An isoleucine on a helix of bacterial phosphoheptose isomerase lay at the middle of the site studied here, a surface of helices and loops with charged side chains around its edge. The binder was a 67-residue miniprotein that addressed this surface with two helices.

Target sequence: MKEIFQAELKSLIDLIQAIRSDELQAAADLIRKTPGKLIILGNGGSNGVASHMAEDYTNNFKPTLCFSDAAFMSCFANDFGWENAFQRWLQNFALPGDTLILISSSGASRNILNCAEWAIANGYPLISLSGFKPENPLRQLGDVRFYVESQSYKDVELMHAIILHTILEALIKSKTAQ

Starting binder sequence: MSLEELQAELDRLNKKIRRLHIRLARAKAAGDGDGNEEEIKELYKELKEAIKEFKKVIKEYFEAVDQ

This is the structural model for those sequences.
């Protein structure tokens, strides 16, 4: 058990130390200047990250949505196909002035990439979070881009949560300093 | 094109599309009459072309890395 904990701890510390503070600041600045709400999207464990962060951001900074409703997901997947379901939901819930935060551990999830392409084409500011392969497609998209160099879903998801939490802490601290 | 060249094109097109949307929003907000119609029409044309090019480059990039 001790060796397992120390190996995981070292892995996470190395990943944390690779996060660039200028990218964290750029994301915080983008979110701070957002006149509308935030929308955070992801699949599986990244949907869990998105849902958790949507609650934290809403409680501490500004309204934030996540697409997690099973009725909407099943309906849109059935009517438009899984690859289009998230983008179709996004069309209905994104408003002028919103900022989008898109999460894909592989950076290759088709439904998330379709959202990214839609967001850019329609002029929405975009923050992307990816991992696995450094050349993944999602890493090439967005105004601010976070890449976690790991092939572990668990570590990538933990790191994406840390990134979004750190940004929120910066936003809270700038708010309380007024 | 190499992956590096495709990455550079994606960055260029992302910034171009962002700039065109900003210019379009400004033209619509300031345009209270016929004076802005030509600019708005030209911005939509440029935007449509840039989005089309962007989608082609994304597809080429995704195919190059999606094995």
């Amino acid at each position: 058990m001790k060796e397992i904990f120390q190996a995981e701890l070292k892995s996470l510390i190395d990943l944390i130390q690779a996060i660039r503070s200028d990218e964290l600041q750029a994301a915080a600045d983008l979110i701070r200047k957002t006149p509308g709400k935030l929308i955070i999207l992801g699949n599986g464990g990244s949907n869990g990250v998105a849902s958790h962060m949507a609650e934290d951001y809403t409680n501490n900074f500004k309204p934030t949505l996540c697409f997690s409703d099973a009725a909407f997901m099943s309906c849109f997947a059935n009517d438009f196909g899984w690859e289009n379901a998230f983008q179709r939901w996004l069309q209905n819930f994104a408003l002028p002035g919103d900022t989008l935060i898109l999460i894909s551990s592989s950076g290759a999830s088709r439904n998330i990439l379709n959202c990214a392409e839609w967001a850019i084409a329609n002029g929405y500011p975009l923050i992307s979070l990816s991992g696995f392969k450094p050349e993944n497609p999602l890493r090439q998209l967005g105004d601010v881009r976070f890449y976690v160099e790991s092939q572990s879903y668990k570590d990538v998801e933990l790191m994406h949560a840390i990134i979004l939490h750190t940004i929120l802490e910066a936003l809270i601290k700038s708010k309380t300093a007024q | 094109m190499s992956l590096e060249e495709l990455q550079a094109e994606l960055d260029r097109l992302n910034k171009k599309i962002r700039r065109l949307h900003i210019r379009l929003a400004r033209a619509k907000a300031a345009g209270d009459g016929d004076g802005n119609e030509e600019e708005i029409k030209e911005l939509y044309k440029e935007l449509k072309e840039a989005i089309k090019e962007f989608k082609k480059v994304i597809k080429e990039y995704f195919e190059a890395v999606d094995q």

All structures and outcomes described here were computed, and no statement about binding rests on an experiment. In the starting model, the isoleucine, target Ile120, was covered by binder Asn14 and Ile17 from the first helix and Phe54 from the second. Each step made one swap in the reference, meaning the best design up to that point, and was judged against it.

Step 1 put methionine in place of Lys55, on the binder's second helix, and was predicted to be strongly deleterious. The lysine had only grazed target Glu117, whereas the methionine packed against it. The closer contact came without a positive charge, which suggested that charge mattered more than packing beside this glutamate. The starting design remained the reference.

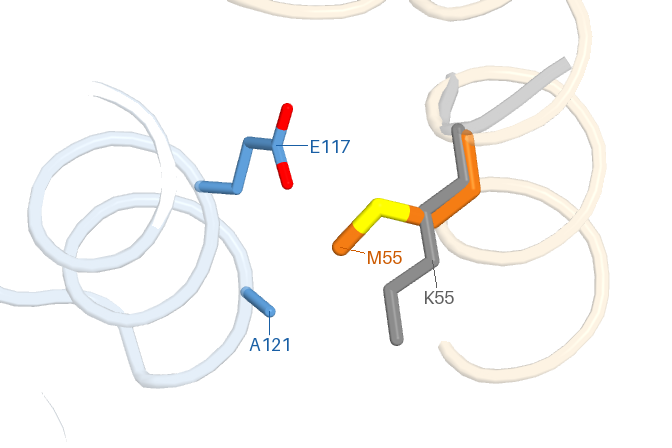
Methionine in place of binder Lys55 near target Glu117 and Ala121, with the old side chain in gray, the new one in orange and target residues in blue. Only one of the repeated predictions is pictured each time, with dashes for its possible hydrogen bonds; a bond that most other predictions lack is treated as absent in the text.

In step 2, alanine in place of Gln7, on the first helix, came out ahead in the prediction. The glutamine had rested against target Gln140, which the alanine scarcely reached, while binder Phe54 and Lys55 now packed against target Glu117. Removing a long, polar side chain may have let the binder settle more closely elsewhere. The Ala7 design became the reference.

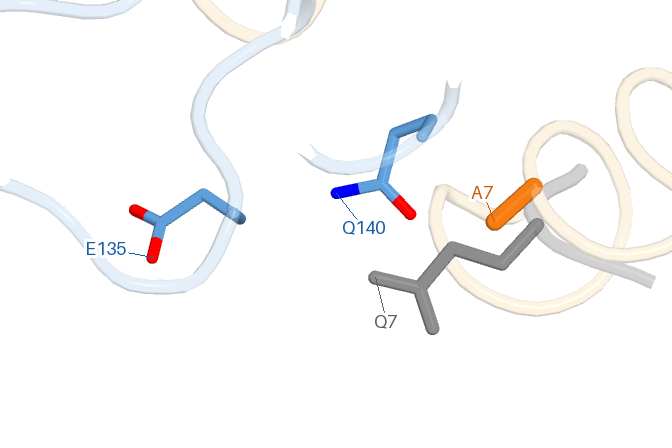
Alanine in place of binder Gln7, with target Glu135 and Gln140.

With alanine in place of Leu10 in step 3, the modelled interaction got weaker. This first-helix leucine had made only glancing contact with target Gln140 and Leu141. The alanine made no lasting contact, and binder Phe54 lost its packing on target Glu117. The leucine's bulk may therefore have helped to position its neighbours, and it was kept.

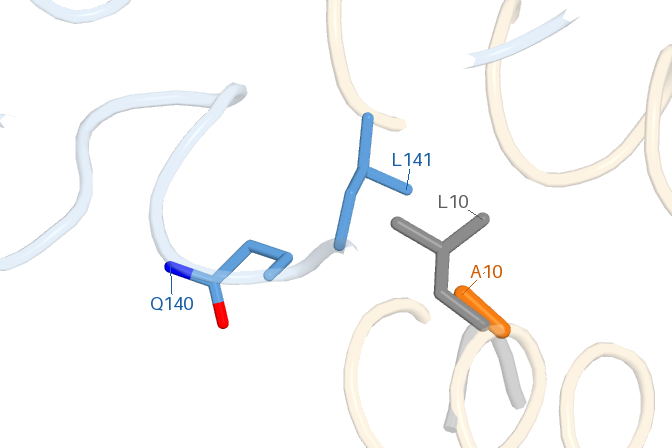
Alanine in place of binder Leu10, with target Gln140 and Leu141.

Step 4, lysine in place of Phe54, was heavily disfavored by the calculation. From the second helix, the phenylalanine had covered target Ile120 and Leu141 and touched Glu117. The lysine variant could not be placed on the target with confidence, so its contacts could not be read. A likely cause was the cost of burying a charged group against a hydrophobic patch.

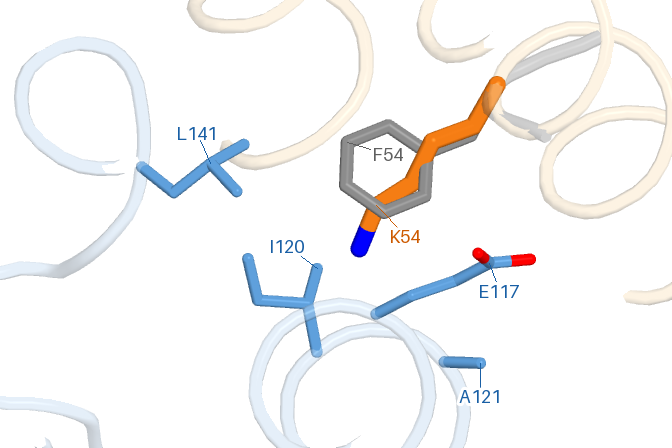
Lysine in place of binder Phe54, with the variant laid onto the earlier design's pose beside target Glu117, Ile120, Ala121 and Leu141.

Serine in place of Arg18, on the first helix, came out behind in the prediction at step 5. The arginine had hydrogen-bonded to the backbone of target Gly123 and Tyr124, lain against Pro125 and formed a salt bridge with Asp143. Its long side chain and charged tip suited a loop offering backbone oxygens next to an acid. Serine, short and uncharged, kept none of these contacts.

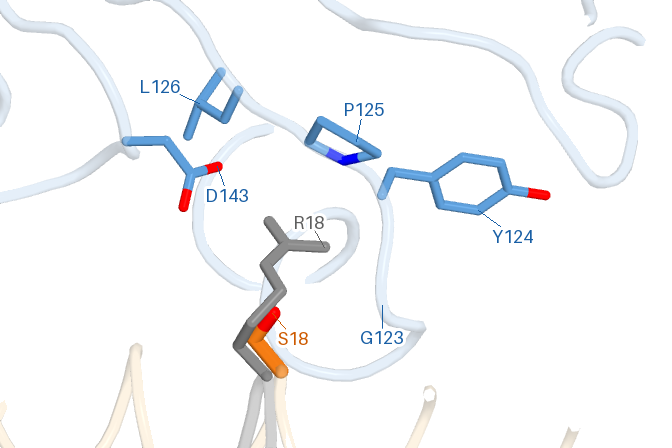
Serine in place of binder Arg18, with target Gly123, Tyr124, Pro125, Leu126 and Asp143.

Step 6 introduced glutamate in place of Tyr61, and the modelled interaction got much weaker. This second-helix tyrosine had packed on target Pro137 and Gln140, with hydrogen bonds to Gln140 and the backbone of Glu135. The glutamate held no contact with the target. New contacts appeared along the first helix, but the salt bridge from binder Asp11 to target Arg145 was among the losses. Giving up the ring was probably costly, and an acid near target Glu135 may have added repulsion.

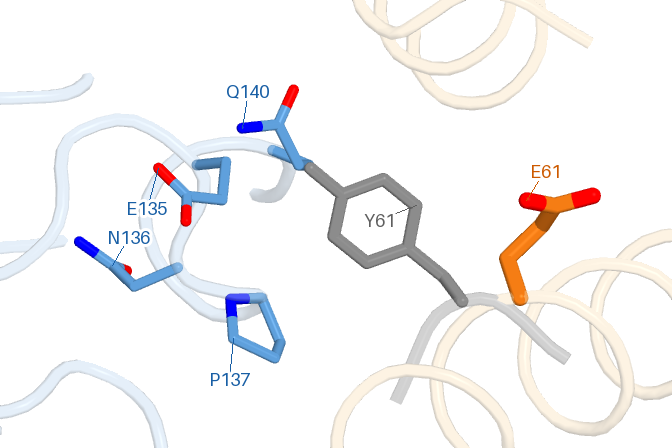
Glutamate in place of binder Tyr61, with target Glu135, Asn136, Pro137 and Gln140.

In step 7, valine in place of Ala7 was predicted to be beneficial. Where the alanine had just brushed target Gln140, the valine packed against both Gln140 and Pro137. A compact, branched hydrophobic group seemed to fill this space better than either the small alanine or the original long, polar glutamine. The Val7 design was carried forward as the reference.

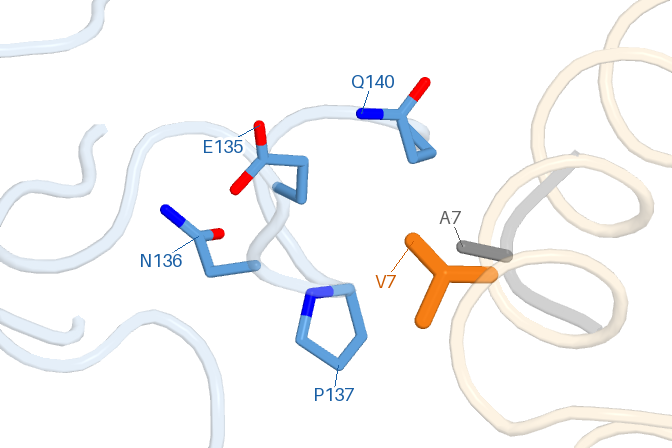
Valine in place of binder Ala7, with the old binder laid onto the new pose beside target Glu135, Asn136, Pro137 and Gln140.

Glutamine in place of Lys55, at step 8, came out far behind in the prediction. The lysine had been packing on target Glu117, but the glutamine did not stay in contact, and binder Asn14 also lost a hydrogen bond to target Arg145. As with methionine, the result was consistent with a need for positive charge here, which a neutral amide could not meet.

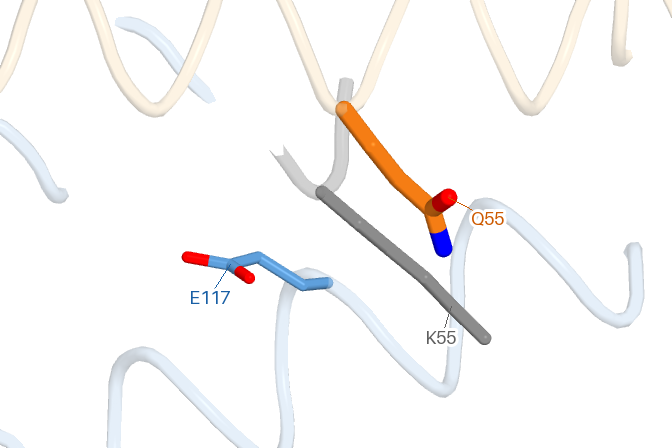
Glutamine in place of binder Lys55, with target Glu117.

Step 9 put glutamine in place of Glu46, a swap predicted to be neutral. Neither side chain at this second-helix position made a lasting contact with the target, so the lost negative charge presumably had no partner to affect. The reference was unchanged.

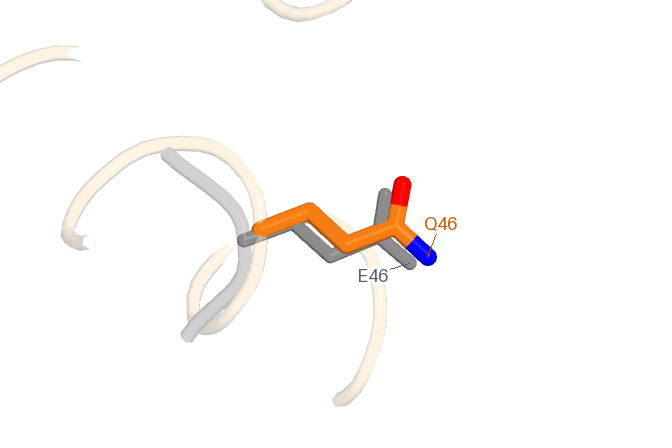
Glutamine in place of binder Glu46, with no target residue close enough to be drawn.

Leucine in place of Tyr61 was strongly disfavored by the calculation in step 10. In this reference the tyrosine's contact was with target Pro137, and the leucine packed on both Pro137 and Gln140, so the local contacts did not explain the result. The first helix, however, lost the packing of binder Leu10, Asp11 and Asn14 on target Pro137, Gln140 and Leu141, respectively. The tyrosine may have helped to seat the binder as a whole.

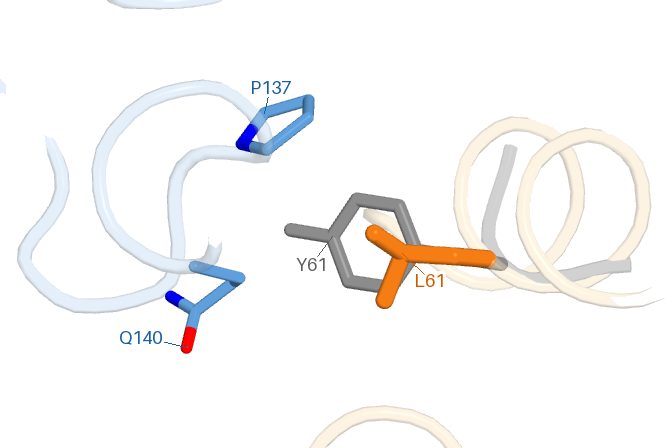
Leucine in place of binder Tyr61, with the old binder laid onto the new pose beside target Pro137 and Gln140.

In step 11, arginine in place of Glu39 left the modelled interaction about the same. This second-helix position lay away from the target before and after the swap, which probably explained why even a reversal of charge made little difference. The swap was not retained.

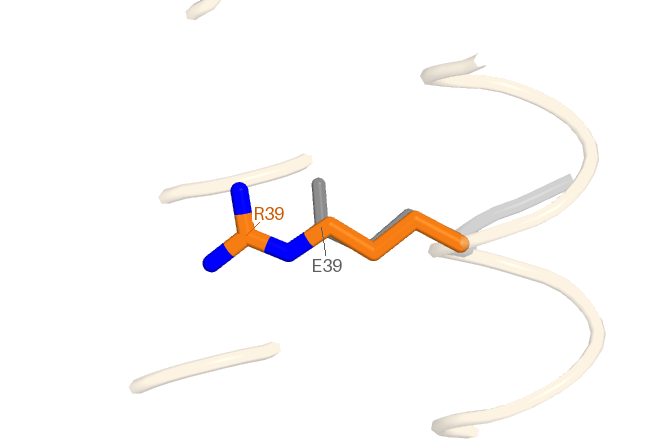
Arginine in place of binder Glu39, with no target residue near enough to appear.

Step 12, arginine in place of Lys55, came out about level in the prediction. The arginine preserved the packing on target Glu117 and added a salt bridge to it. Its tolerance, in contrast to methionine and glutamine, supported the inference that positive charge was the useful property. The salt bridge brought no clear advantage, however, and lysine stayed in the reference.

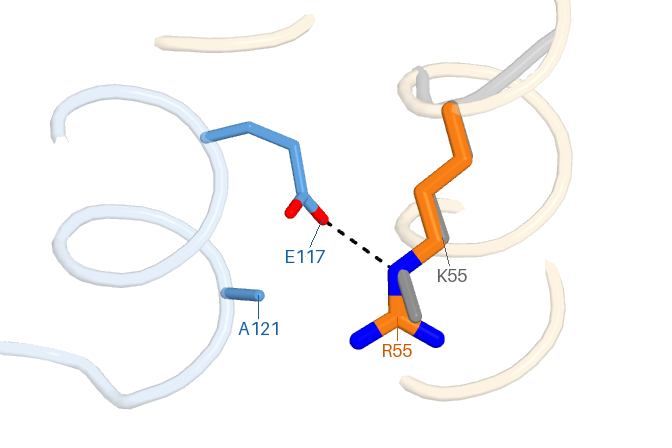
Arginine in place of binder Lys55, with target Glu117 and Ala121.

Asparagine in place of His21, on the first helix, was predicted to be highly deleterious at step 13. The histidine had hydrogen-bonded to the backbone of target Ala121 and Gly123 while packing on Asn122 and Gly123, where a target helix ran into a loop. Asparagine retained just the packing on Gly123, perhaps because it lacked the reach and geometry of the ring. Binder Tyr61 regained its hydrogen bonds to the target, but Leu10, Asp11 and Asn14 lost packing contacts.

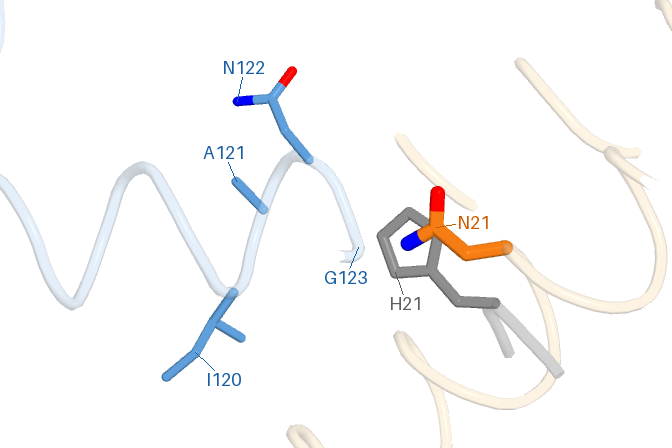
Asparagine in place of binder His21, with target Ile120, Ala121, Asn122 and Gly123.

With glycine in place of Lys55 in step 14, the modelled interaction got far weaker. The side chain that had lain against target Glu117 was gone, and the calculation found no reliable arrangement for the complex. Besides removing the charge, glycine may have destabilized the second helix, and this swap could not separate the two effects.

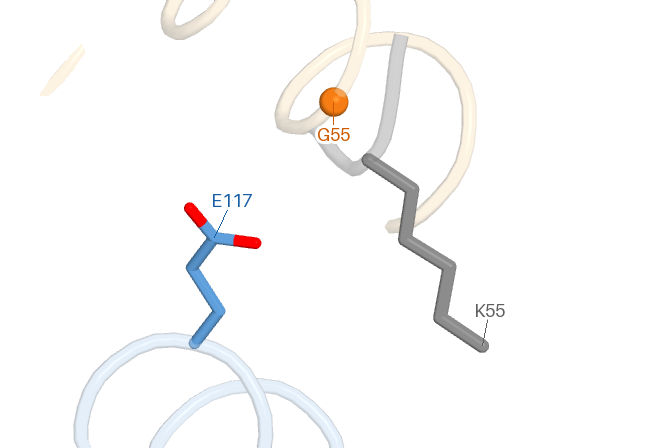
Glycine in place of binder Lys55, with target Glu117.

Step 15 put valine in place of Phe54 and was neither favored nor disfavored by the calculation. The valine still packed on target Ile120 but no longer reached Glu117 or Leu141. The first helix also adjusted: binder Val7 gained contact with target Glu135, and binder Asn14 traded its contacts with target Ile120 and Arg145 for one with Gln140. Set beside the lysine result, this suggested that hydrophobic character mattered more than an aromatic ring. The reference kept Phe54.

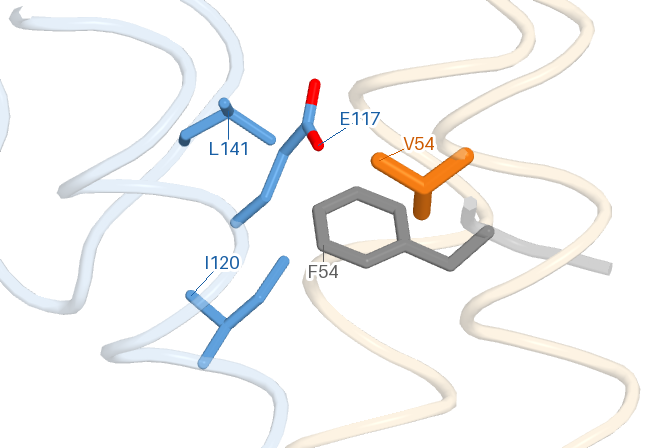
Valine in place of binder Phe54, with target Glu117, Ile120 and Leu141.

In step 16, histidine in place of Tyr61 came out far behind in the prediction. The histidine did not maintain the tyrosine's packing on target Pro137, and the binder shifted on the target. Some new contacts formed, but binder Leu10, Asp11 and Asn14 lost the same packing as in the leucine variant. Together with glutamate and leucine, this smaller, more polar ring pointed to a preference for the size and shape of tyrosine.

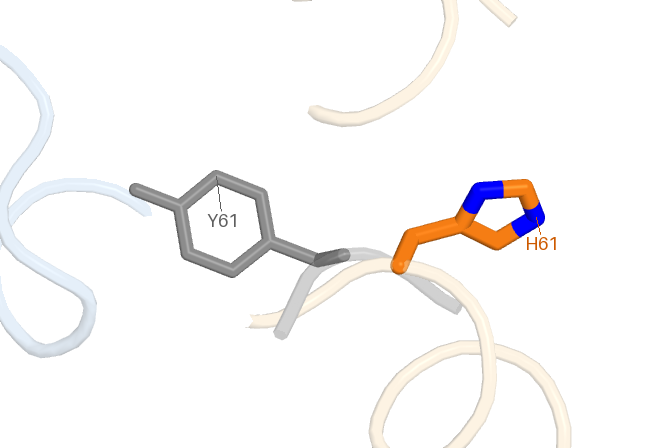
Histidine in place of binder Tyr61, with the old binder laid onto the new pose and no target residue close enough to be drawn.

Asparagine in place of Asp11, on the first helix, was predicted to be strongly deleterious in step 17. The aspartate had packed on target Gln140 and formed a salt bridge with Arg145, whereas the asparagine offered a hydrogen bond to Arg145. Binder Asn14 also lost its hold on target Leu141 and the Gly142 backbone, although the second helix gained contacts. Because aspartate and asparagine are nearly the same shape, the missing negative charge was the likely cause.

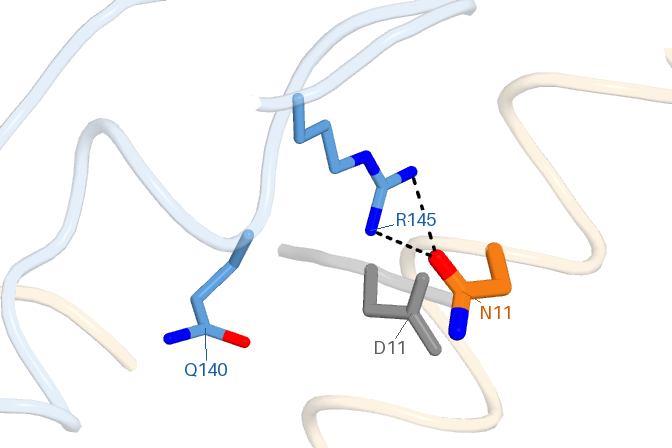
Asparagine in place of binder Asp11, with target Gln140 and Arg145.

Step 18, valine in place of Arg18, made the modelled interaction much weaker. The hydrogen bonds to the backbone of target Gly123 and Tyr124 disappeared, as did the salt bridge with Asp143. The binder adopted a different pose, with the valine against target Pro63 and Leu65, outside the original site. As the serine variant had also suggested, the arginine probably served as an anchor that a short, uncharged side chain could not replace.

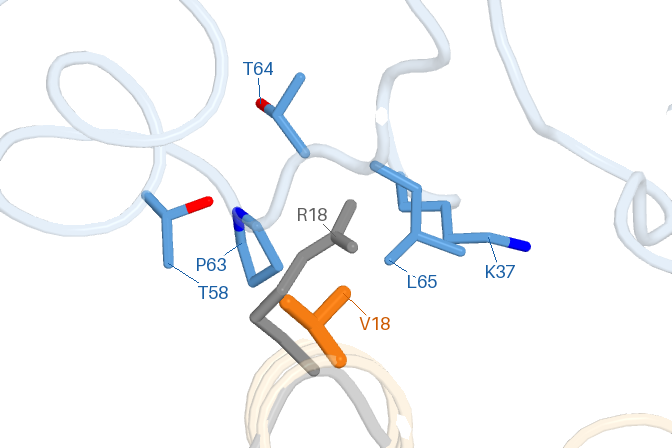
Valine in place of binder Arg18, with the old binder laid onto the new pose beside target Lys37, Thr58, Pro63, Thr64 and Leu65.

The best design overall was the reference established in step 7. It differed from the start only by valine in place of Gln7, reached by way of alanine, yet it came out far ahead in the prediction, and its interface was modelled with confidence.

Final binder sequence: MSLEELVAELDRLNKKIRRLHIRLARAKAAGDGDGNEEEIKELYKELKEAIKEFKKVIKEYFEAVDQ

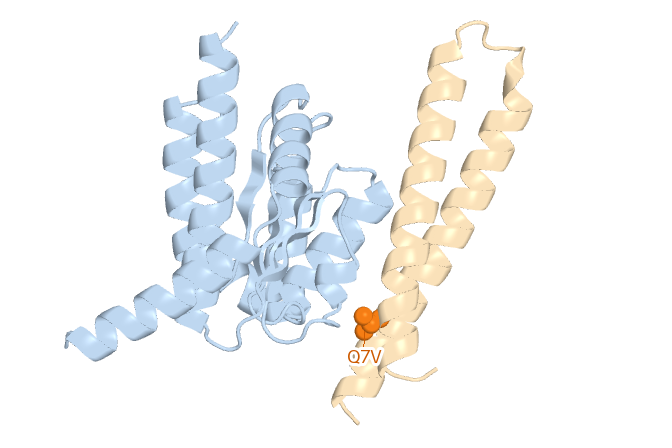
The whole final complex, with the target in pale blue, the binder in pale orange and the side chain that differs from the start, Val7, as orange spheres.

For this target, the predictions favored a hydrophobic centre surrounded by well-matched polar groups. Binder position 54 needed a nonpolar side chain over target Ile120, with phenylalanine and valine about equal. Near target Pro137 and Gln140, the calculation preferred a compact valine at binder position 7, leucine over alanine at 10, and tyrosine over every alternative tried at 61. Around this centre, it favored aspartate at binder position 11 facing target Arg145, arginine at 18 reaching target Asp143 and the Gly123–Tyr124 backbone, histidine at 21 against the backbone of target Ala121 and Gly123, and lysine or arginine at 55 beside target Glu117. Binder Asn14, Ile17, Ile51, Ile58, Phe62 and Asp66 also contacted the target in the final model but were never varied, while the swaps at the noncontacting positions 39 and 46 made little difference. The changes to avoid, according to the predictions, were removing the charge at binder position 11, 18 or 55, shortening His21 to asparagine, replacing Tyr61 with a smaller side chain, and placing a charge on the hydrophobic patch under position 54.